Substitutions in a nanobody against a small peptidoglycan-associated lipoprotein

The target is a small peptidoglycan-associated lipoprotein from Paenibacillus: MRKTKLVVVLLLLCAAGCSGTSKESELSYFLSDTEGMYKIHLFRDSSRELDNKLLEYMNSSEDLLEVIQGVQLYDMNTEDNQIRAERVDVEEIPTMLITDDTEIVLRTQSIQELKNYFEDLIN

The starting nanobody, numbered sequentially along its chain, is: QLQLVESGGGLVQAGGSMRLSCAASGSIIGYYVGWHRQAPGKQRELVAAILGGVLIVDDSVKGRFTISRDNTKNTVYLQMNSLKVEDTAVYYCARSYGFDYDGFYWGQGTQVTVSS

Predicted complex (target, then binder):
């Protein structure tokens, strides 16, 4: 009983640390690799309308391009992308995530909310 | 009139590698520049692009395809590794007209065929 409890407690502590490491690996796929830089992740079906609106916005502002490291597009009609979306709790499409080097800083379905976030950030 | 000339396409076995080049007759620095592809019976789709310093990548090619540029040669490259039959398409180079995203100059396209 005590040896079993000790092993369970150690496994729980190790599991929390190991789970934190595994969780960090899953999240790190999405993160920027540079402090002060951001990535945008666009989850949608085969429609390119949101892609184009985002590109139009990004091309309108030199200050915006200085803080964005990259944009990743996800076609949710593929199983691999459905799995990636589940790892970051994206269940609805379209969805946009903004990440910095440590965390998801915005989750939204609205291009206007994404624009507001960056405009607040760079002004 | 900006001209874009693609090269490097051809036939390759699945699992193989191929490098595409796009030579521009003018500057590509600061513009959207990138690669789109059109498979038989499908619409043209973005593969990978650079807008300023921003990399834009379709997830289906992330980790397999790498876009890069040589500013001294006004040339953009697409390195394609671990090629799949599903990558078979005509690959088009594109550059935006200007800083307003209102249209593209397009190349003539280069055929990439991946055999099983």
């Amino acid at each position: 009983m005590r040896k079993t409890k000790l092993v369970v407690v150690l496994l729980l502590l190790c599991a929390a640390g190991c789970s934190g490491t595994s969780k960090e690996s899953e999240l790190s796929y999405f993160l920027s690799d540079t402090e002060g830089m951001y990535k945008i992740h666009l989850f949608r079906d085969s429609s390119r309308e949101l892609d184009n609106k985002l590109l139009e916005y990004m091309n309108s502002s030199e200050d915006l391009l200085e803080v964005i490291q990259g944009v990743q597009l996800y076609d949710m009609n593929t199983e691999d992308n459905q799995i990636r979306a589940e790892r970051v709790d994206v269940e609805e499409i379209p969805t946009m995530l903004i990440t910095d080097d440590t965390e998801i800083v915005l989750r939204t379905q609205s291009i206007q909310e994404l624009k507001n976030y960056f405009e607040d950030l760079i002004n | 009139q900006l001209q874009l000339v693609e090269s490097g396409g051809g036939l390759v076995q699945a699992g193989g590698s191929m490098r595409l080049s796009c030579a521009a007759s003018g500057s590509i620095i600061g513009y959207y520049v990138g690669w789109h592809r059109q498979a038989p019976g499908k619409q043209r789709e973005l593969v990978a692009a650079i807008l300023g310093g921003v990399l834009i990548v379709d997830d289906s090619v992330k980790g397999r395809f790498t876009i890069s540029r040589d500013n001294t040669k006004n040339t953009v490259y697409l390195q394609m590794n671990s090629l799949k039959v599903e990558d078979t398409a005509v690959y088009y180079c594109a550059r935006s007209y200007g800083f307003d995203y209102d249209g593209f100059y397009w190349g003539q396209g280069t055929q990439v065929t991946v055999s099983s």

Every structure and outcome here reflects a computed view of the interface, and none has been measured in the lab.

1. The first design combines L51V and V57H in CDR2. Binder Leu51 rests against target Met58, Asn59 and Leu65, while binder Val57 forms backbone hydrogen bonds with target Val71, Gln72 and Leu73. After these substitutions, the binder is predicted to bind far more loosely. It no longer has a reliable placement on the target. The shorter valine may leave a largely hydrophobic patch poorly covered, though the histidine could share the blame.

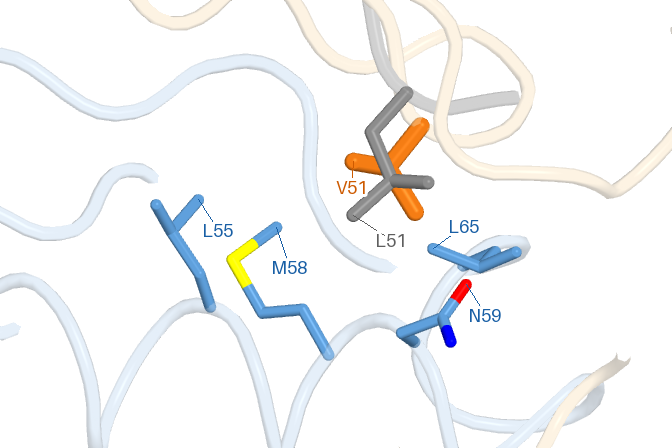
L51V is shown with the old side chain in gray, the new one in orange, and target Leu55, Met58, Asn59 and Leu65 in blue. Dashes in these pictures mark polar contacts in a single prediction; the text counts only contacts that most of the models share.

2. I56P replaces a binder isoleucine that lies against target Leu55, Val71 and Leu73. The binder with I56P is expected to bind much less avidly than the starting design, and no dependable complex emerges. The binder residues on either side pair their backbones with a target strand. Proline restricts the backbone and lacks an amide hydrogen, so it probably distorts this stretch while also giving up the isoleucine's packing.

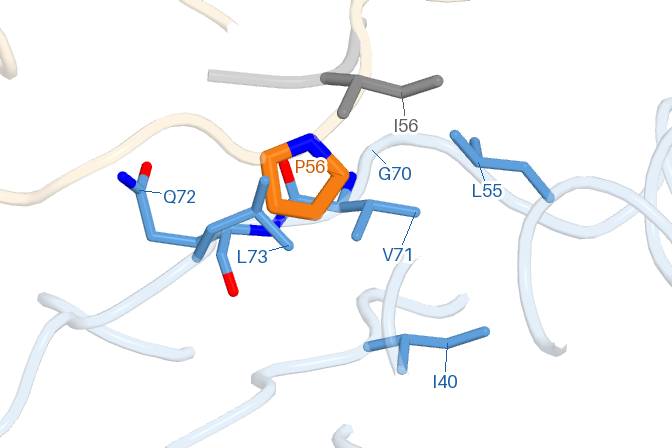
I56P is overlaid on the earlier pose, near target Leu55, Val71, Gln72 and Leu73.

3. V57Y in CDR2 comes with Y101Q in CDR3. Binder Val57 holds the target strand through its backbone, and binder Tyr101 covers Asn52, Leu55, Glu56 and Asn59 on a target helix. Judged against the starting design, the pair confers improved predicted binding and is carried forward. Tyr57 keeps the same backbone bonds, whereas Gln101 only grazes target Asn59. Binder Phe99 settles against target Asn59 and Ser60, and binder Lys62 gains a hydrogen bond to target Gln72, although both Lys62 and Ile56 lose some packing. The benefit may lie in this rearrangement, but it cannot be assigned to either substitution.

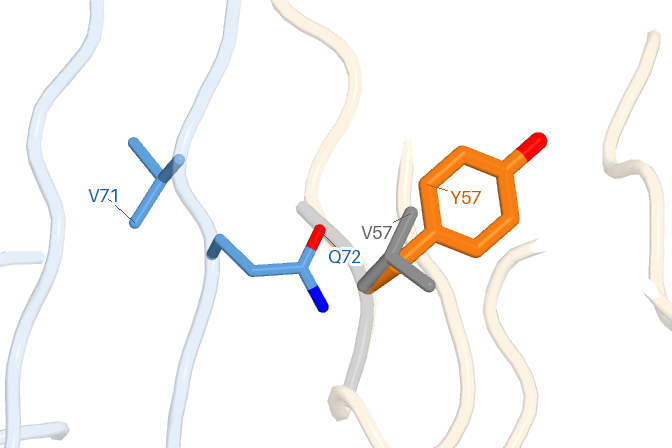
V57Y is shown beside target Val71 and Gln72.

4. S96N and Q101F both fall in CDR3, where Ser96 has no persistent contact and Gln101 just reaches target Asn59. On a quick pass through the prediction, the pair seems to help binding greatly, and both substitutions are kept. Phe101 lies across target Leu55, Glu56 and Asn59, with a backbone hydrogen bond to Glu56, while Asn96 merely brushes Asn59. Binder Ile56 also regains target Leu73. A nonpolar ring covering the helix is a plausible explanation, though Asn96 may contribute by shaping the loop.

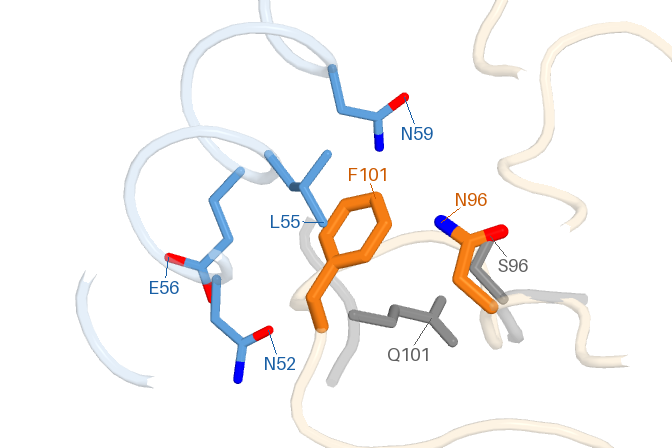
Q101F and S96N are shown by target Asn52, Leu55, Glu56 and Asn59, with the old binder overlaid on the new pose.

5. I56R changes the binder isoleucine that now sits on target Val71 and Leu73. After I56R, the modelled binder likely binds far more loosely than the best design so far. Its position on the target becomes uncertain. The probable trouble is that a long, charged side chain has to fit among hydrophobic residues, which offer nothing to compensate for the water it sheds.

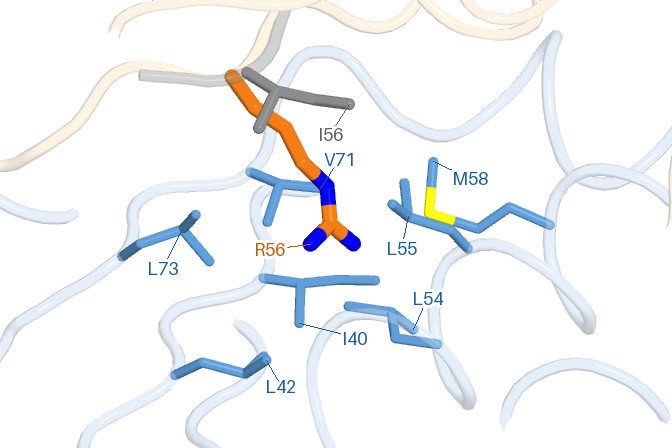
I56R is overlaid on the earlier pose, among target residues including Leu55, Met58, Val71 and Leu73.

6. This design pairs Y32V in CDR1 with N96D in CDR3. Binder Tyr32 leans on target Leu55, and binder Asn96 lightly touches target Asn59. The binder with this pair is predicted to bind much less avidly than the best design so far. Neither new residue holds a contact, and binder Phe101 slips off target Asn59, although binder Ile56 picks up target Leu55. Valine is probably too short to stand in for the ring, and a further negative charge in CDR3 may be unwelcome near target Glu56. The two effects are not separated here.

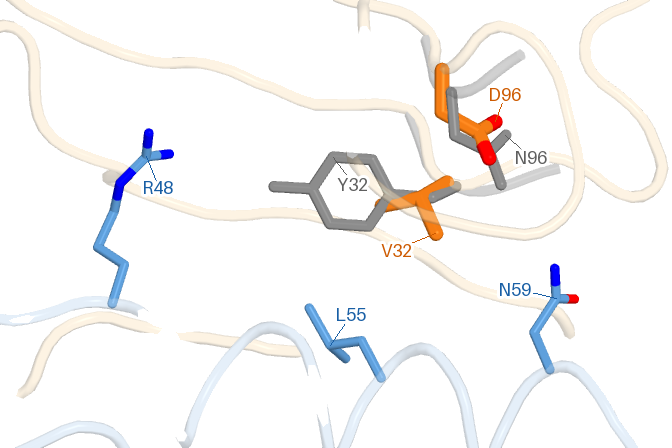
Y32V and N96D are shown with target Arg48, Leu55 and Asn59.

7. F101H exchanges the binder ring that covers target Leu55, Glu56 and Asn59 for an imidazole. Judged against the best design so far, it confers sharply diminished binding in the prediction. His101 makes no lasting contact, and binder Ile56 loses target Leu73, while binder Phe99 moves against target Asn59. This lone substitution shows that position 101 matters. Histidine is presumably too small and polar to lie on the helix as phenylalanine does.

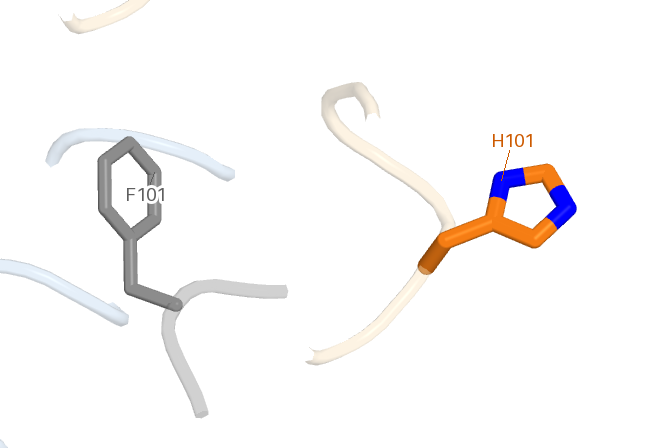
F101H is shown with the old binder overlaid on the new pose and no target residue within drawing range.

8. G103N adds a side chain at a CDR3 glycine that has no regular contact with the target. At first look, it seems to help predicted binding, and it is carried forward. Asn103 also stays clear of the target. The only newly noted interaction brings binder Asp102 near target Glu56, a like-charge approach that should be unfavorable, so the contacts do not explain the gain. Replacing a flexible glycine might steady the loop, but that is conjecture.

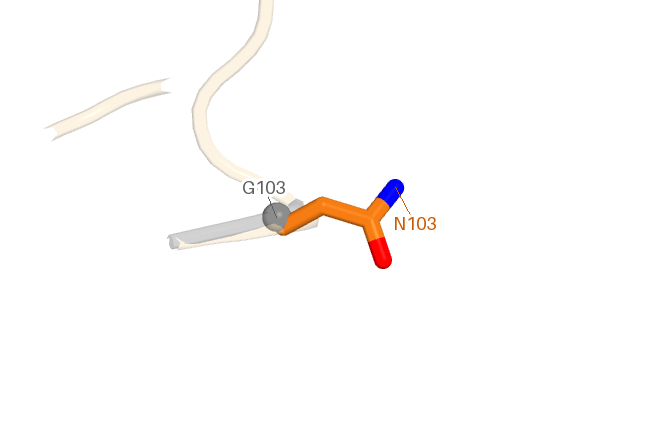
G103N is shown with no target residue near enough to draw.

9. V54Y and L55M alter neighbors in CDR2. Binder Val54 nestles among target Met58, Leu65, Ile68 and Gly70, and the binder's own Leu55 pairs its backbone with target Gln69 and Val71. After both substitutions, the binder is expected to bind far more loosely than the best design so far. Tyr54 still finds hydrophobic partners and adds hydrogen bonds to the backbone of target Met58 and Leu65, but the binder shifts. Met55 lacks the bond to target Gln69, binder Leu51 leaves target Met58 and Leu65, and binder Leu46 leaves target Leu73. The bulky tyrosine may win its contacts by displacing the rest of the interface, though methionine could play a part.

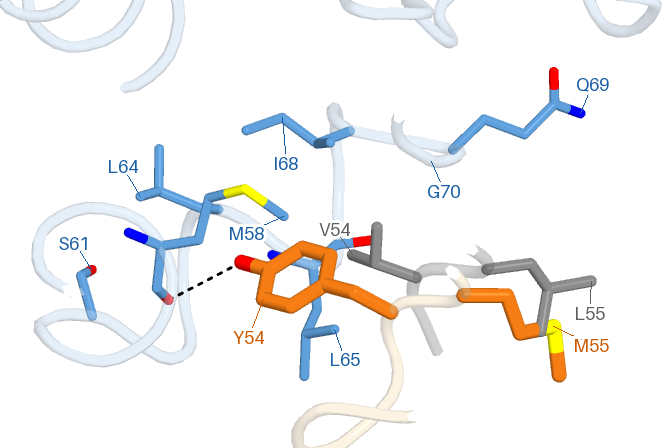
V54Y and L55M are shown with target residues including Met58, Leu64, Leu65, Ile68 and Gln69.

10. I29A in CDR1 accompanies F101Y. Binder Ile29 has no stable contact, while Phe101 in the best design so far spans target Asn52, Leu55, Glu56 and Asn59, with a backbone hydrogen bond to Asn52. The binder with these substitutions is computed to bind much less avidly than that design. Ala29 remains out of contact, and Tyr101 retains only target Leu55. Tyrosine covered this whole surface in the starting design, so it can fit, but its hydroxyl may suit the present loop poorly. An indirect effect of I29A is also possible.

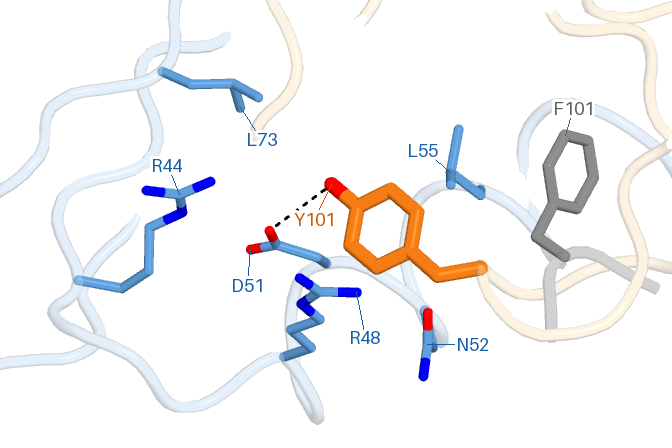
F101Y is shown near target Arg48, Asp51, Asn52 and Leu55, with the old binder overlaid on the new pose.

11. F101R puts a positive charge in place of the same ring, whose partners include target Leu55 and Glu56. Set against the best design so far, it confers greatly diminished predicted binding. Arg101 forms a salt bridge with target Glu56 and lies against it, but abandons Asn52, Leu55 and Asn59. A surface ion pair competes with water and apparently cannot repay the loss of broad packing.

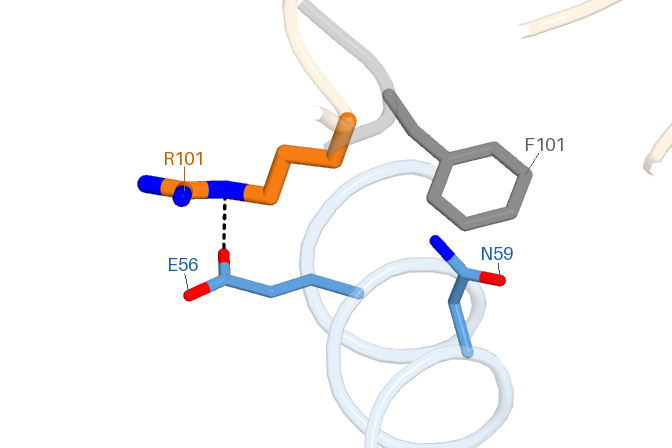
F101R is shown by target Glu56 and Asn59, with the old binder overlaid on the new pose.

12. Y97D and F99G replace two CDR3 aromatics. Tyr97 has no consistent partner on the target, and Phe99 only skims target Glu56 and Asn59. On a quick reading of the prediction, the pair seems binding-neutral, and it is not adopted. Asp97 makes no steady contact and Gly99 skims the same residues, while binder Phe101 loses its hold on target Asn52. Unless opposing effects cancel, the two replaced rings and the Asn52 contact contribute little.

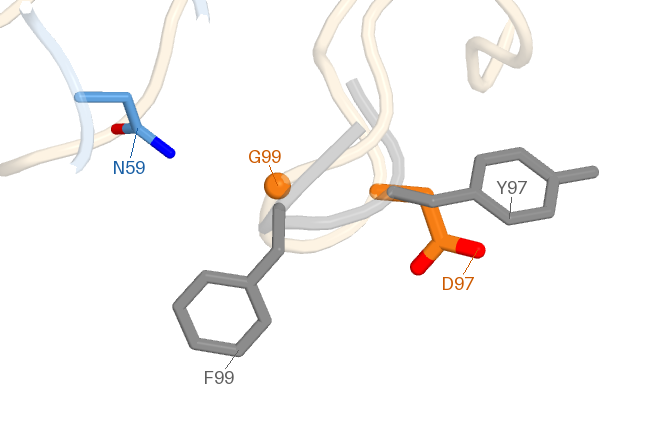
F99G and Y97D are shown with target Asn59.

13. Y32W enlarges the binder ring that meets target Leu55, and L51V shortens the side chain on target Met58, Asn59 and Leu65. After these substitutions, the binder is predicted to bind far more loosely than the best design so far, with no trustworthy bound arrangement. L51V has now given this result with two different partners, which suggests that leucine's reach matters. Crowding by tryptophan cannot be excluded, however.

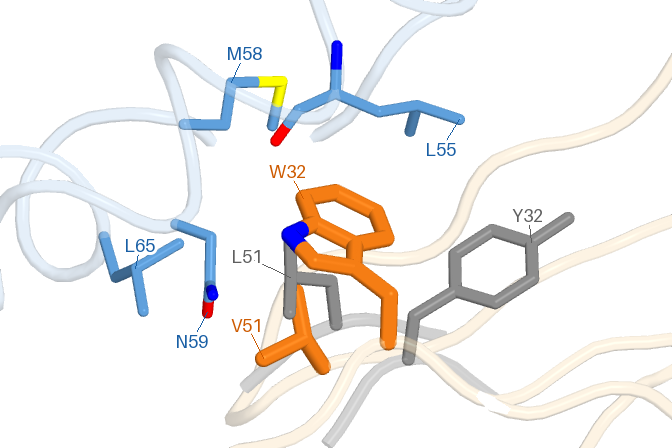
L51V and Y32W are shown with target Leu55, Met58, Asn59 and Leu65.

14. I56K is combined with F99Y. Binder Ile56 contacts target Val71 and Leu73, whereas binder Phe99 sits at the fringe of target Glu56 and Asn59. The binder with this pair is expected to bind much less avidly than the best design so far, and it cannot be placed with any certainty. Lysine is the likelier cause, since arginine alone did the same at this hydrophobic site and position 99 appeared tolerant in design 12.

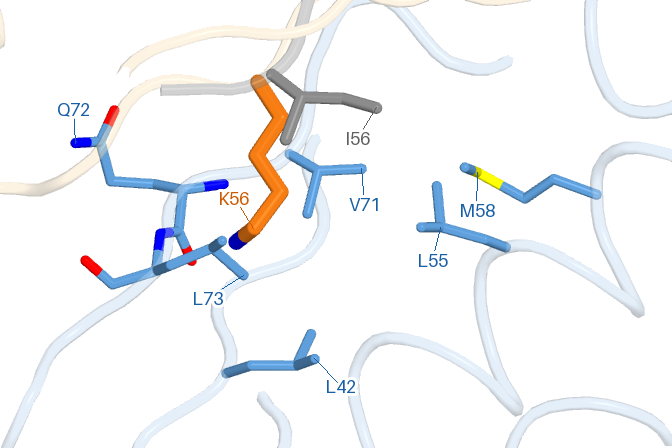
I56K is overlaid on the earlier pose, near target Leu55, Met58, Val71 and Leu73.

15. L51S and V54L change the two CDR2 side chains that share target Met58 and Leu65, with Val54 also reaching target Ile68 and Gly70. Judged against the best design so far, they confer much weaker modelled binding, and no well-defined complex results. Serine would remove hydrophobic cover from the patch, while leucine may be too large for the space valine occupies. Either or both could be responsible.

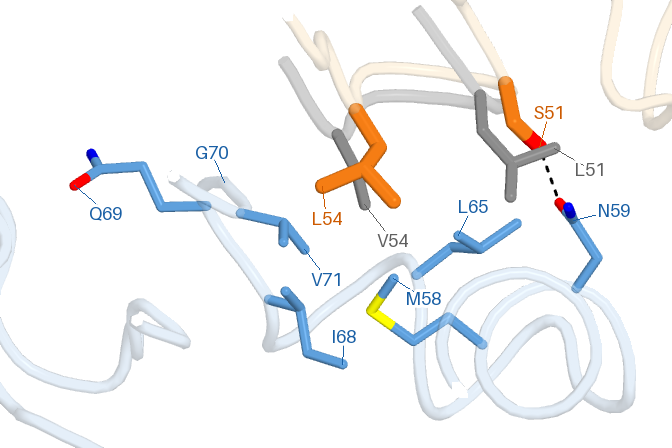
V54L and L51S are shown with target residues including Met58, Asn59, Leu65, Ile68 and Gly70.

16. L51M and I56W keep both binder sites hydrophobic, Leu51 lying on target Met58, Asn59 and Leu65, and Ile56 on target Val71 and Leu73. A quick look at the prediction suggests that the pair hurts binding badly relative to the best design so far. There is again no convincing pose. Hydrophobicity alone seems insufficient: tryptophan probably overfills the space beside the strand, and flexible methionine may not reproduce leucine's branched shape.

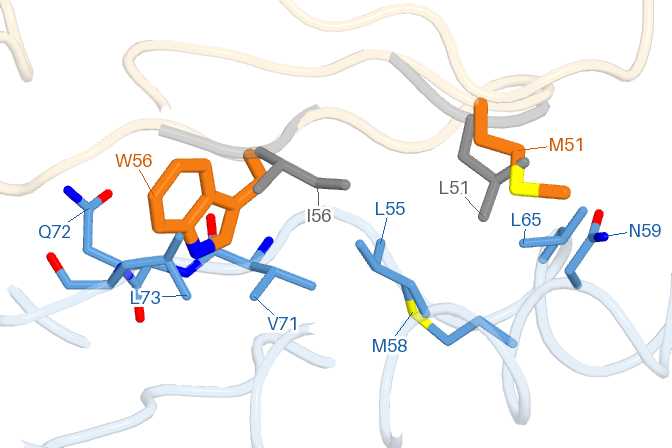
L51M and I56W are overlaid on the earlier pose, near target Leu55, Met58, Leu65, Val71 and Leu73.

17. D58M replaces a CDR2 aspartate whose contact is a backbone hydrogen bond with target Gln72. After D58M, the binder is predicted to bind more loosely than the best design so far. The new methionine keeps that bond and reaches target Arg44 and Leu73. However, binder Leu46 loses Leu73, and binder Phe101 loses target Asn52. The methionine may simply take over packing that the framework already supplied, at some cost to the overall fit.

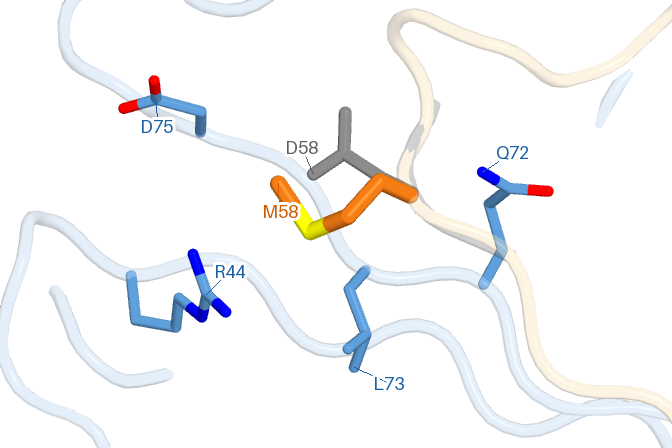
D58M is shown with target Arg44, Gln72, Leu73 and Asp75.

18. Y32V is now paired with F99N. Binder Tyr32 rests on target Leu55, and binder Phe99 makes glancing contact with target Glu56 and Asn59. The binder with both substitutions is expected to bind less avidly than the best design so far. Val32 scarcely reaches Leu55, Asn99 has no lasting contact, and binder Phe101 lets go of target Asn52. Design 12 lost both the Phe99 ring and the Asn52 contact without evident cost, so the missing Tyr32 ring is the more probable cause.

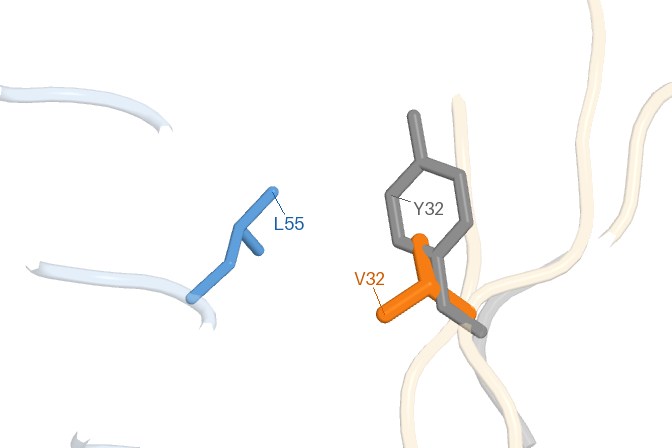
Y32V is shown with target Leu55.

The best design overall is design 8, which is predicted to bind far better than the start and has a confidently modelled interface. It carries V57Y, S96N, Y101F (by way of glutamine) and G103N: QLQLVESGGGLVQAGGSMRLSCAASGSIIGYYVGWHRQAPGKQRELVAAILGGVLIYDDSVKGRFTISRDNTKNTVYLQMNSLKVEDTAVYYCARNYGFDFDNFYWGQGTQVTVSS

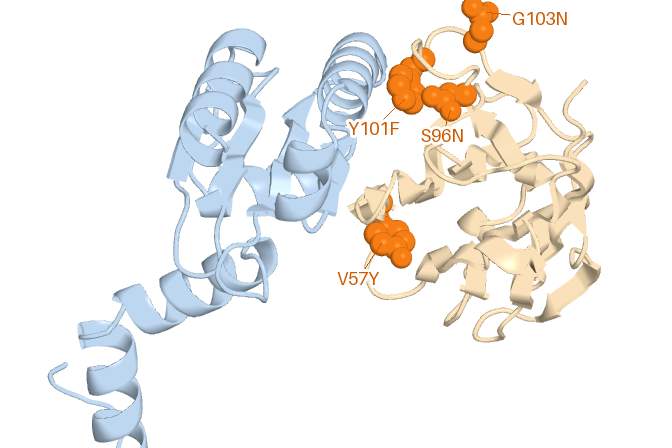
The final complex has the target in pale blue and the binder in pale orange, with side chains that differ from the start as orange spheres.

The predictions favor a binder that pairs with the target's strand and covers the hydrophobic surface beside it. Binder residues 55, 57 and 59 supply the backbone pairing along target Gln69, Val71 and Leu73, supported by framework contacts from Leu46, Asp59 and Lys62. Within this stretch, position 56 does best with a compact, branched isoleucine on target Val71 and Leu73. Binder Leu51 and Val54 provide suitably sized aliphatic cover for target Met58 and Leu65, although they were only ever changed alongside another residue.

On the target helix, the predictions favor phenylalanine at binder position 101, across target Leu55, Glu56 and Asn59, and probably tyrosine at position 32, against the same leucine. Asparagine is preferred to glycine at binder position 103 without a direct contact. Tyr57 and Asn96 belong to the best combination, but their individual worth is unresolved, and positions 97 and 99 look comparatively permissive.

The changes to avoid, as modelled, are proline, positive charge or great bulk at binder position 56, shorter side chains at 32 and 51, larger ones at 54, and polar or charged replacements for Phe101. A new hydrogen bond or salt bridge appears to be a poor trade on this target when it displaces existing hydrophobic packing.